The target is a bacterial AsnC family transcriptional regulator, with this sequence: MGLRAYLLIRIADDVSREQAEKALRQVEGMPEVDFADPVVGSYDLVVMVETAQNAGAVAEQICRLAWVKSLEILKITTSFERHRAPAA

Our starting binder is this nanobody: EVQLVESGGGLVQTGGSLRLSCTASGSISIFSGMGWYRQVPGTQYELVAGIDSSGSTDYEDSVKGRFTISRDNAKNTLYLQMNSLKPEDTGMYYCAGVNRANYTKSWGQGTQVTVSS

Folding the sequences together gives this model.
Amino acid sequence: MGLRAYLLIRIADDVSREQAEKALRQVEGMPEVDFADPVVGSYDLVVMVETAQNAGAVAEQICRLAWVKSLEILKITTSFERHRAPAA
Amino acid sequence: EVQLVESGGGLVQTGGSLRLSCTASGSISIFSGMGWYRQVPGTQYELVAGIDSSGSTDYEDSVKGRFTISRDNAKNTLYLQMNSLKPEDTGMYYCAGVNRANYTKSWGQGTQVTVSS
């Protein structure tokens, strides 16, 4: 029963494989994190977070970690949201 | 792109104090959070102190009680007050900010802090 989001993370270029494995364990240890998976593609890590208050605040906390190059947040919704839905 | 420029580094004796400044070329309100990082040559960067948009701060254990991060939005400047400096605090200090719109980091070029015994 909380706010959920995927965090799409790029790891800093100078981070070794060993350091990246430590970073993964650091993220997995955070109470707001459900899972974290290393991936191949435009990003290096996908993290699912769940929080009672603000998924953006968790994203900001993670982005400040020294090994994080960049982060994109995808907030999970229960239905597709379309602007200007016809109501009246 | 907003640029960050650090200043205030230098040589200081053990037990001394320094105040680092990080001035942005534009409004620091574009950053959701900012921090000071340091690197001792041959090691990876470590987050020394961070501050988020609400003013909440966090510190590395080795600097708690000695260092204070603060932000002056009107001057677009981030500060790090460093007291009771130790030789172990020697390193290159960098300022960085996290862009609130796209979560990219903007880094300064660094300022050297050297603490002599």

Every structure and outcome here is a computed prediction, and none has been confirmed by experiment.

We begin by swapping V to I at position 98, in the binder's CDR3, and computed binding goes up. The valine rests against C63 and R64 on a target helix, and the isoleucine rests against the same two residues. With the partners unchanged, the likely explanation is that one extra carbon fills the space a little more snugly. This mutant becomes the template, the best design so far and the one on which the next swap is made.

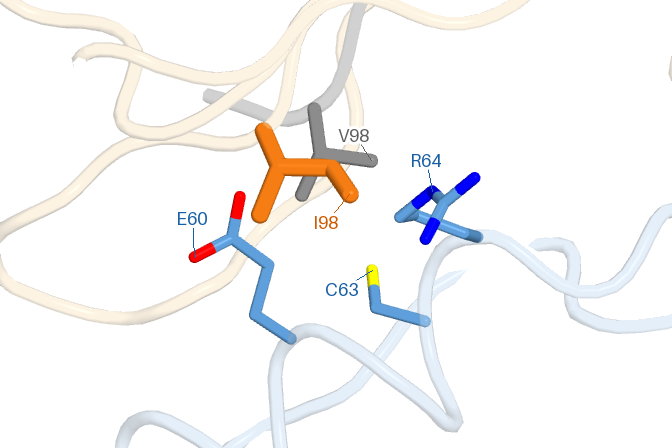
V to I at position 98, with the old side chain in gray, the new one in orange, and target residues E60, C63 and R64 in blue. In every panel, a dashed line is a polar contact in that particular model; some don't hold up in repeat predictions, and the text doesn't count them.

At the same site, I to K at position 98 ranks far worse. Where the isoleucine lies against the target's C63 and R64, the lysine mutant has no reliably predicted placement. Presumably a positive charge is costly in a close nonpolar contact, especially beside an arginine. The template keeps I98.

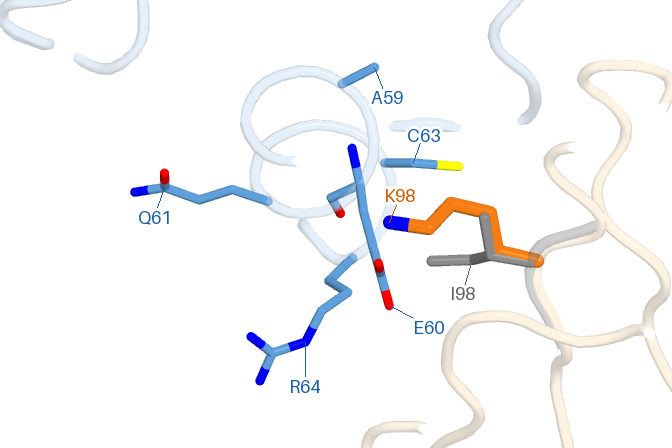
I to K at position 98, overlaid on the template's pose near target residues E60, C63 and R64.

Further along CDR3 comes T to R at position 104, and the calculation favors it. The threonine makes a backbone-to-backbone hydrogen bond with L71, on a target strand, whereas the arginine only grazes that residue. So the mutant improves while its direct contact gets weaker, and the contacts don't tell us why. R104 joins I98 in the template.

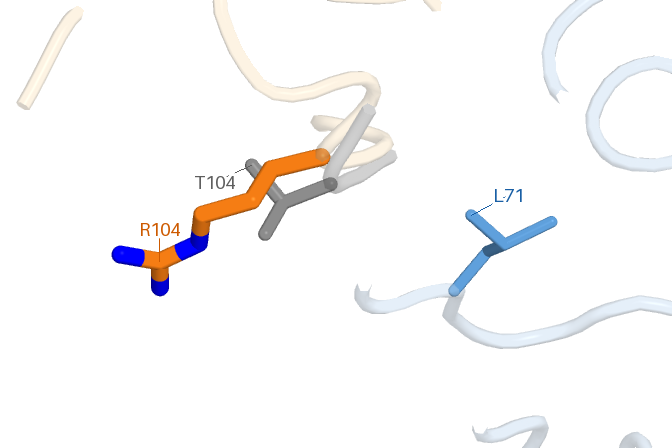
T to R at position 104, beside target residue L71.

Next door, we have K to R at position 105. Computed binding goes down sharply. The lysine leans on the target's C63 and hydrogen bonds to the backbone of C63, L65 and V68, where the helix gives way to a loop. With arginine, no dependable binding arrangement emerges. Both side chains are positive, so shape probably matters here: lysine's compact tip can reach several backbone oxygens at once, in a geometry that arginine's broad, flat end may not match. K105 stays.

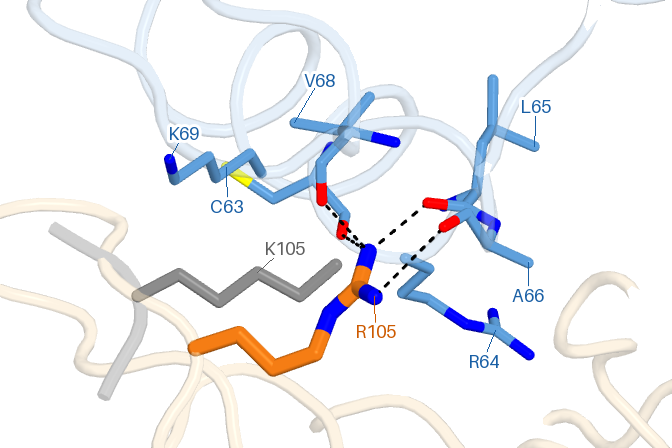
K to R at position 105, with target residues including C63, L65 and V68.

Now take Y to D at position 103, also in CDR3. This mutant ranks much lower. The tyrosine spreads across the target's G56, A59 and E60 on the helix and I73 on the strand, but with aspartate the binder cannot be placed with any certainty. Aspartate offers little nonpolar surface and would bring a negative charge close to the target's E60, and either could hurt. We keep the tyrosine.

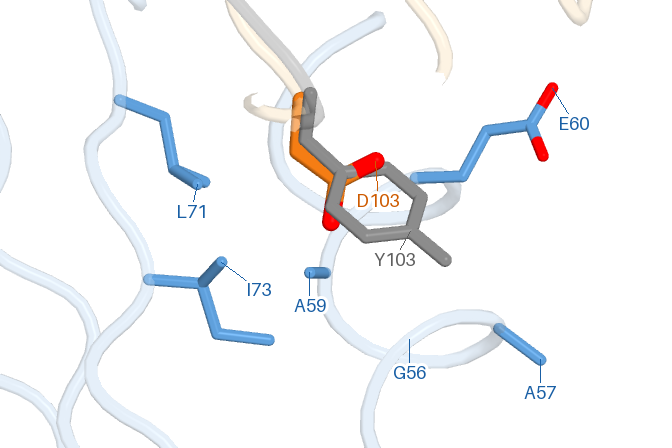
Y to D at position 103, overlaid on the template's pose near target residues G56, A59, E60 and I73.

Over in CDR2, D to W at position 58 is disfavored by the calculation. The aspartate forms a salt bridge with the target's R64, and the tryptophan lies against that arginine instead. In the binder's framework, Q44 gains a hydrogen bond to target Q19, while Y45 loses its contact with target A66. The new contacts apparently don't repay the lost ones, and the template retains D58.

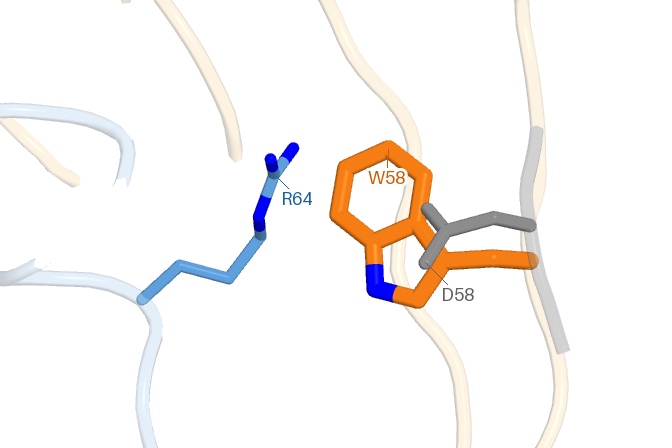
D to W at position 58, beside target residue R64.

Back in CDR3, K to M at position 105 sends computed binding far down. Methionine is roughly as long as lysine, but it has no charged tip to donate hydrogen bonds to the target backbone at C63, L65 and V68, and the prediction finds no convincing complex. That suggests a nonpolar chain alone cannot do the lysine's job. The template is unchanged.

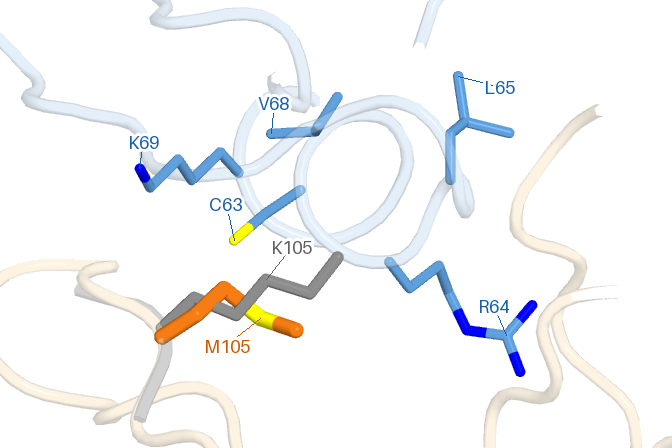
K to M at position 105, overlaid on the template's pose near target residues C63, L65 and V68.

In CDR1, the swap is S to K at position 32, and it ranks worse. The serine hydrogen bonds to the target's E60. You might expect lysine to form a salt bridge there, but it merely lies against the glutamate, and the binder's Y37 loses its packing against target R64. A short, well-placed hydroxyl seems to suit this spot better than a long chain of complementary charge, so S32 remains.

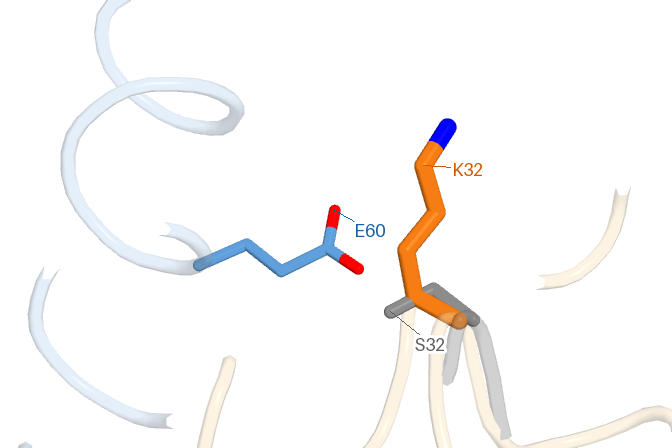
S to K at position 32, beside target residue E60.

With Y to S at position 103, computed binding drops steeply. The ring that covers the target's G56, A59, E60 and I73 is gone, and the binder's placement becomes uncertain. Serine keeps a hydroxyl and adds no charge, so repulsion can't account for this result. Loss of the broad aromatic surface would explain both serine and aspartate. The template holds on to Y103.

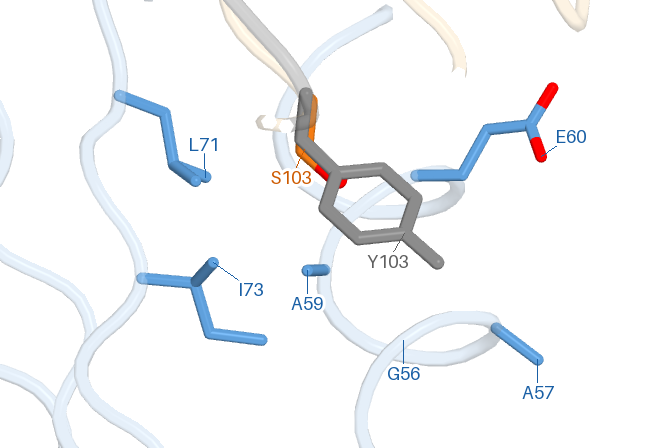
Y to S at position 103, overlaid on the template's pose near target residues G56, A59, E60 and I73.

Returning to CDR1, we have G to F at position 33, and computed binding goes up a great deal. Glycine, with no side chain, only brushes the target's E60. Phenylalanine settles against the target's R64, whose long chain and flat, charged end make a good partner for an aromatic ring. The binder's D58 loses its salt bridge to that arginine, so the ring appears to be worth more than the bridge. The template now carries F33, I98 and R104.

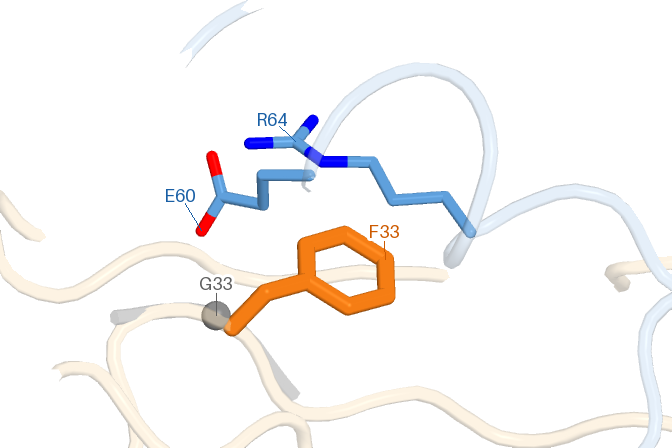
G to F at position 33, with target residues E60 and R64.

On this template, Y to R at position 103 is strongly disfavored by the calculation. The tyrosine still covers the target's G56, A59, E60 and I73, and the arginine mutant yields no trustworthy arrangement. Arginine is large and could in principle pair with the glutamate, but this mostly nonpolar patch seems to call for an uncharged ring. We leave this swap behind.

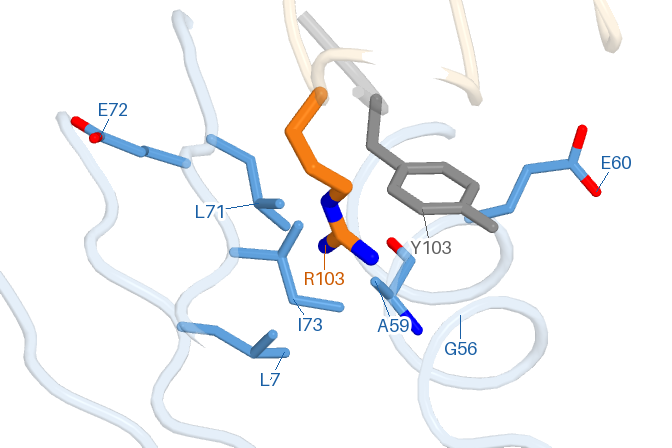
Y to R at position 103, overlaid on the template's pose near target residues G56, A59, E60 and I73.

Y to D at position 103 then comes up again, now alongside the binder's F33, and it ranks far lower than the template. This time there is a pose to inspect. The aspartate makes only glancing contact with the target's G56, A59, E60, C63, L71 and I73, in a region where tyrosine sits closely. That supports the idea that a short side chain leaves the patch unfilled. Y103 stays.

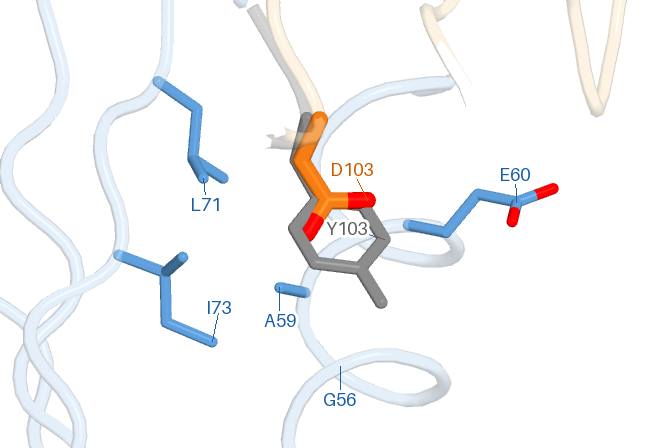
Y to D at position 103, with target residues G56, A59, E60, L71 and I73.

The next mutant carries I to Y at position 98, and it ranks much worse. In the current template, the isoleucine nestles against the target's E60, C63 and R64. With tyrosine, the prediction doesn't settle on a clear complex. A site that accommodates valine and isoleucine may simply lack room for a long, rigid ring, and we keep I98.

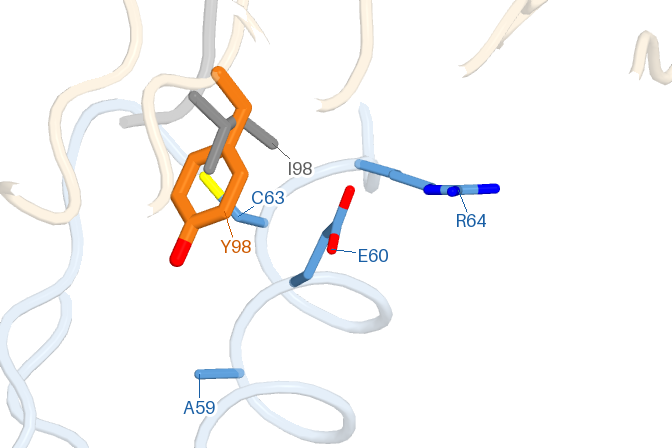
I to Y at position 98, with target residues A59, E60, C63 and R64.

Elsewhere in CDR3, N to R at position 102 brings computed binding down by a large margin. The asparagine skims the target's L71 and I73, and the arginine skims only L71. The bigger changes lie elsewhere. The binder's Y103 gains packing and a backbone hydrogen bond with target L71, while its Y37 stops packing against target R64 and its Y45 comes away from target A12 and A66. Perhaps the binder shifts toward the strand at the framework's expense, though the local contacts don't explain so large a loss. N102 remains.

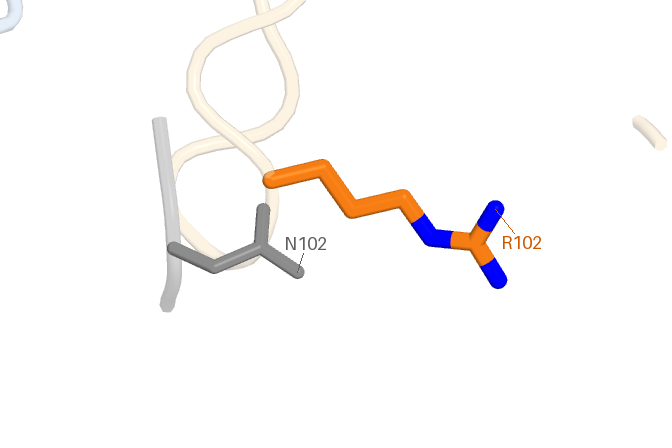
N to R at position 102, with no target residue near enough to be drawn.

Consider K to P at position 105. The calculation heavily disfavors it. Proline cannot supply lysine's hydrogen bonds to the target backbone at C63, L65 and V68, and its ring may also distort CDR3. As with arginine and methionine, the binder has no reliable placement, which points to lysine's tip as the feature that all three lack. The template keeps its lysine.

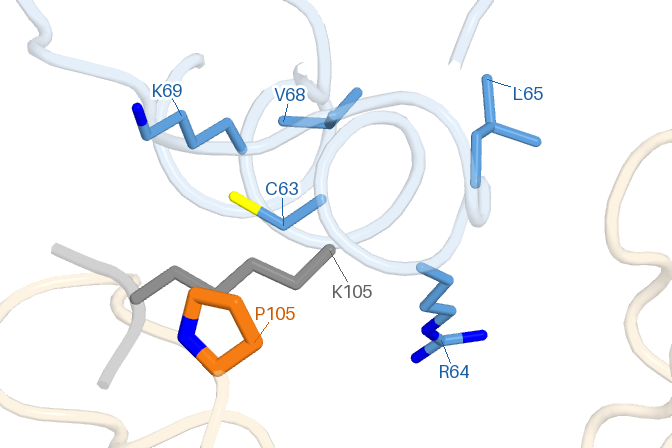
K to P at position 105, with target residues including C63, L65 and V68.

Swapping R to Q at position 104 leaves computed binding about where it is. Both residues have only marginal contact with the target's L71, and in the mutant the binder's Y45 picks up a contact with target D14. A positive charge therefore seems unnecessary at this position, at least in this template. With no clear gain, R104 carries on.

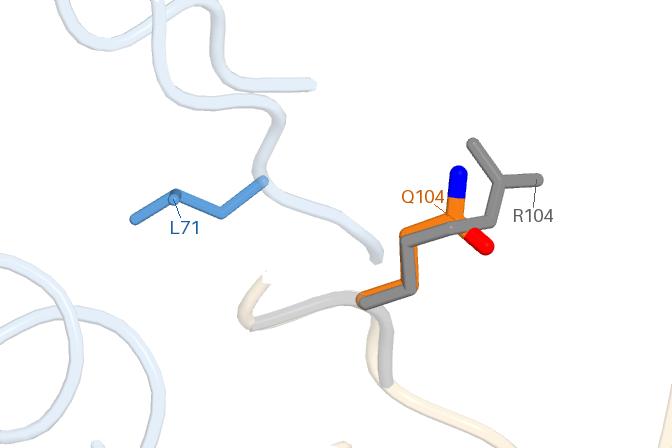
R to Q at position 104, beside target residue L71.

In CDR1 again, F to E at position 33 ranks lower. Like phenylalanine, the glutamate lies against the target's R64, and it adds a salt bridge to it. The binder's D58 also regains its own bridge to that arginine, while its I98 loses contact with target E60. Even two salt bridges apparently fail to replace the ring, perhaps because charged groups must shed water to pair up. F33 stays in the template.

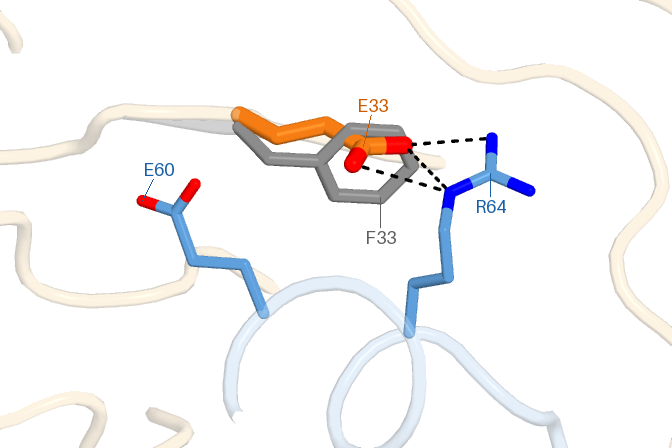
F to E at position 33, with target residues E60 and R64.

For F to Y at position 33, the ranking is essentially level. Tyrosine rests on the target's R64 just as phenylalanine does. The shared ring is probably what counts, with the hydroxyl making no evident difference, and the template keeps phenylalanine.

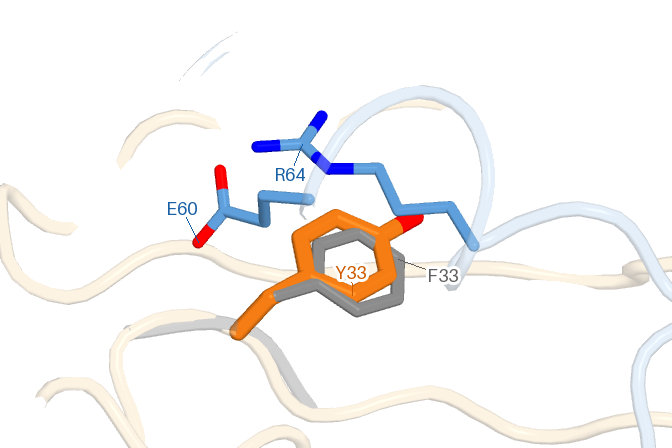
F to Y at position 33, with target residues E60 and R64.

In CDR3, we have I to R at position 98, and computed binding falls a long way. Isoleucine's fit against the target's E60, C63 and R64 gives way to a complex too uncertain to interpret. Lysine, tyrosine and arginine are all longer and more polar than isoleucine, so the simplest reading is that this site suits a compact, nonpolar side chain. I98 stays.

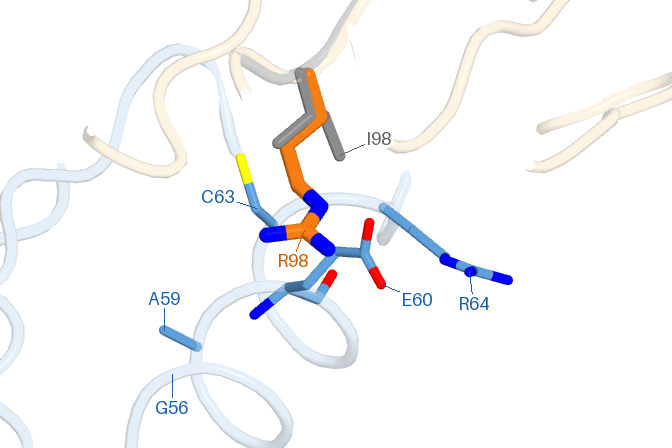
I to R at position 98, overlaid on the template's pose near target residues E60, C63 and R64.

The best design overall therefore combines G to F at position 33, V to I at position 98 and T to R at position 104. It ranks far better than the starting nanobody, and its interface is predicted with confidence.

Here is its sequence: EVQLVESGGGLVQTGGSLRLSCTASGSISIFSFMGWYRQVPGTQYELVAGIDSSGSTDYEDSVKGRFTISRDNAKNTLYLQMNSLKPEDTGMYYCAGINRANYRKSWGQGTQVTVSS

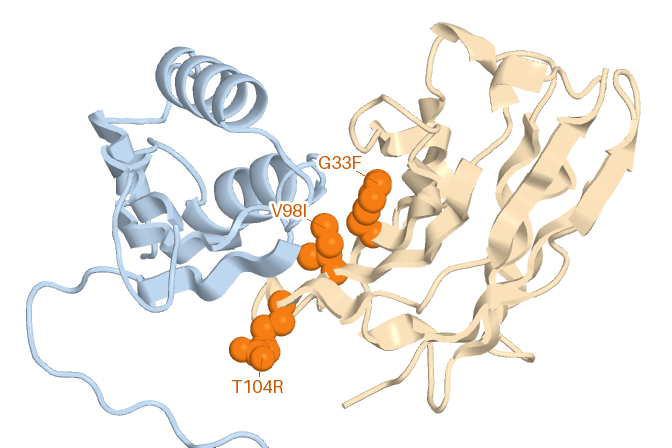
The whole final complex, with the target in pale blue, the binder in pale orange, and the side chains that differ from the start as orange spheres.

So what does this target want from a binder? The predictions favor a close fit around the target helix that carries E60, C63 and R64, with CDR3 doing much of the work. At binder position 98 they favor a compact hydrophobic residue, isoleucine over valine. At 103 they favor tyrosine, spanning the helix and the target's I73. At 105 they favor lysine, hydrogen bonding to the target backbone at the helix's end.

In CDR1, the predictions favor an aromatic ring at 33, either phenylalanine or tyrosine, against the target's R64, and a small serine at 32 bonding to the target's E60. The binder's framework completes the modelled interface: Y37 meets target R64 and A66, Q44 meets target Q19, Y45 meets target A12 and A66, and W107 hydrogen bonds to the backbone of target K69. No swap tests those framework positions.

The calculation disfavors long or charged side chains at binder position 98, small or charged ones at 103, and every replacement tried at 105, even arginine. It also disfavors lysine at 32, tryptophan at 58 and arginine at 102, while 104 takes arginine or glutamine about equally well. Above all, avoid choosing a residue for its charge alone: around the target's E60 and R64, predicted binding is better served by snug packing and well-placed hydrogen bonds.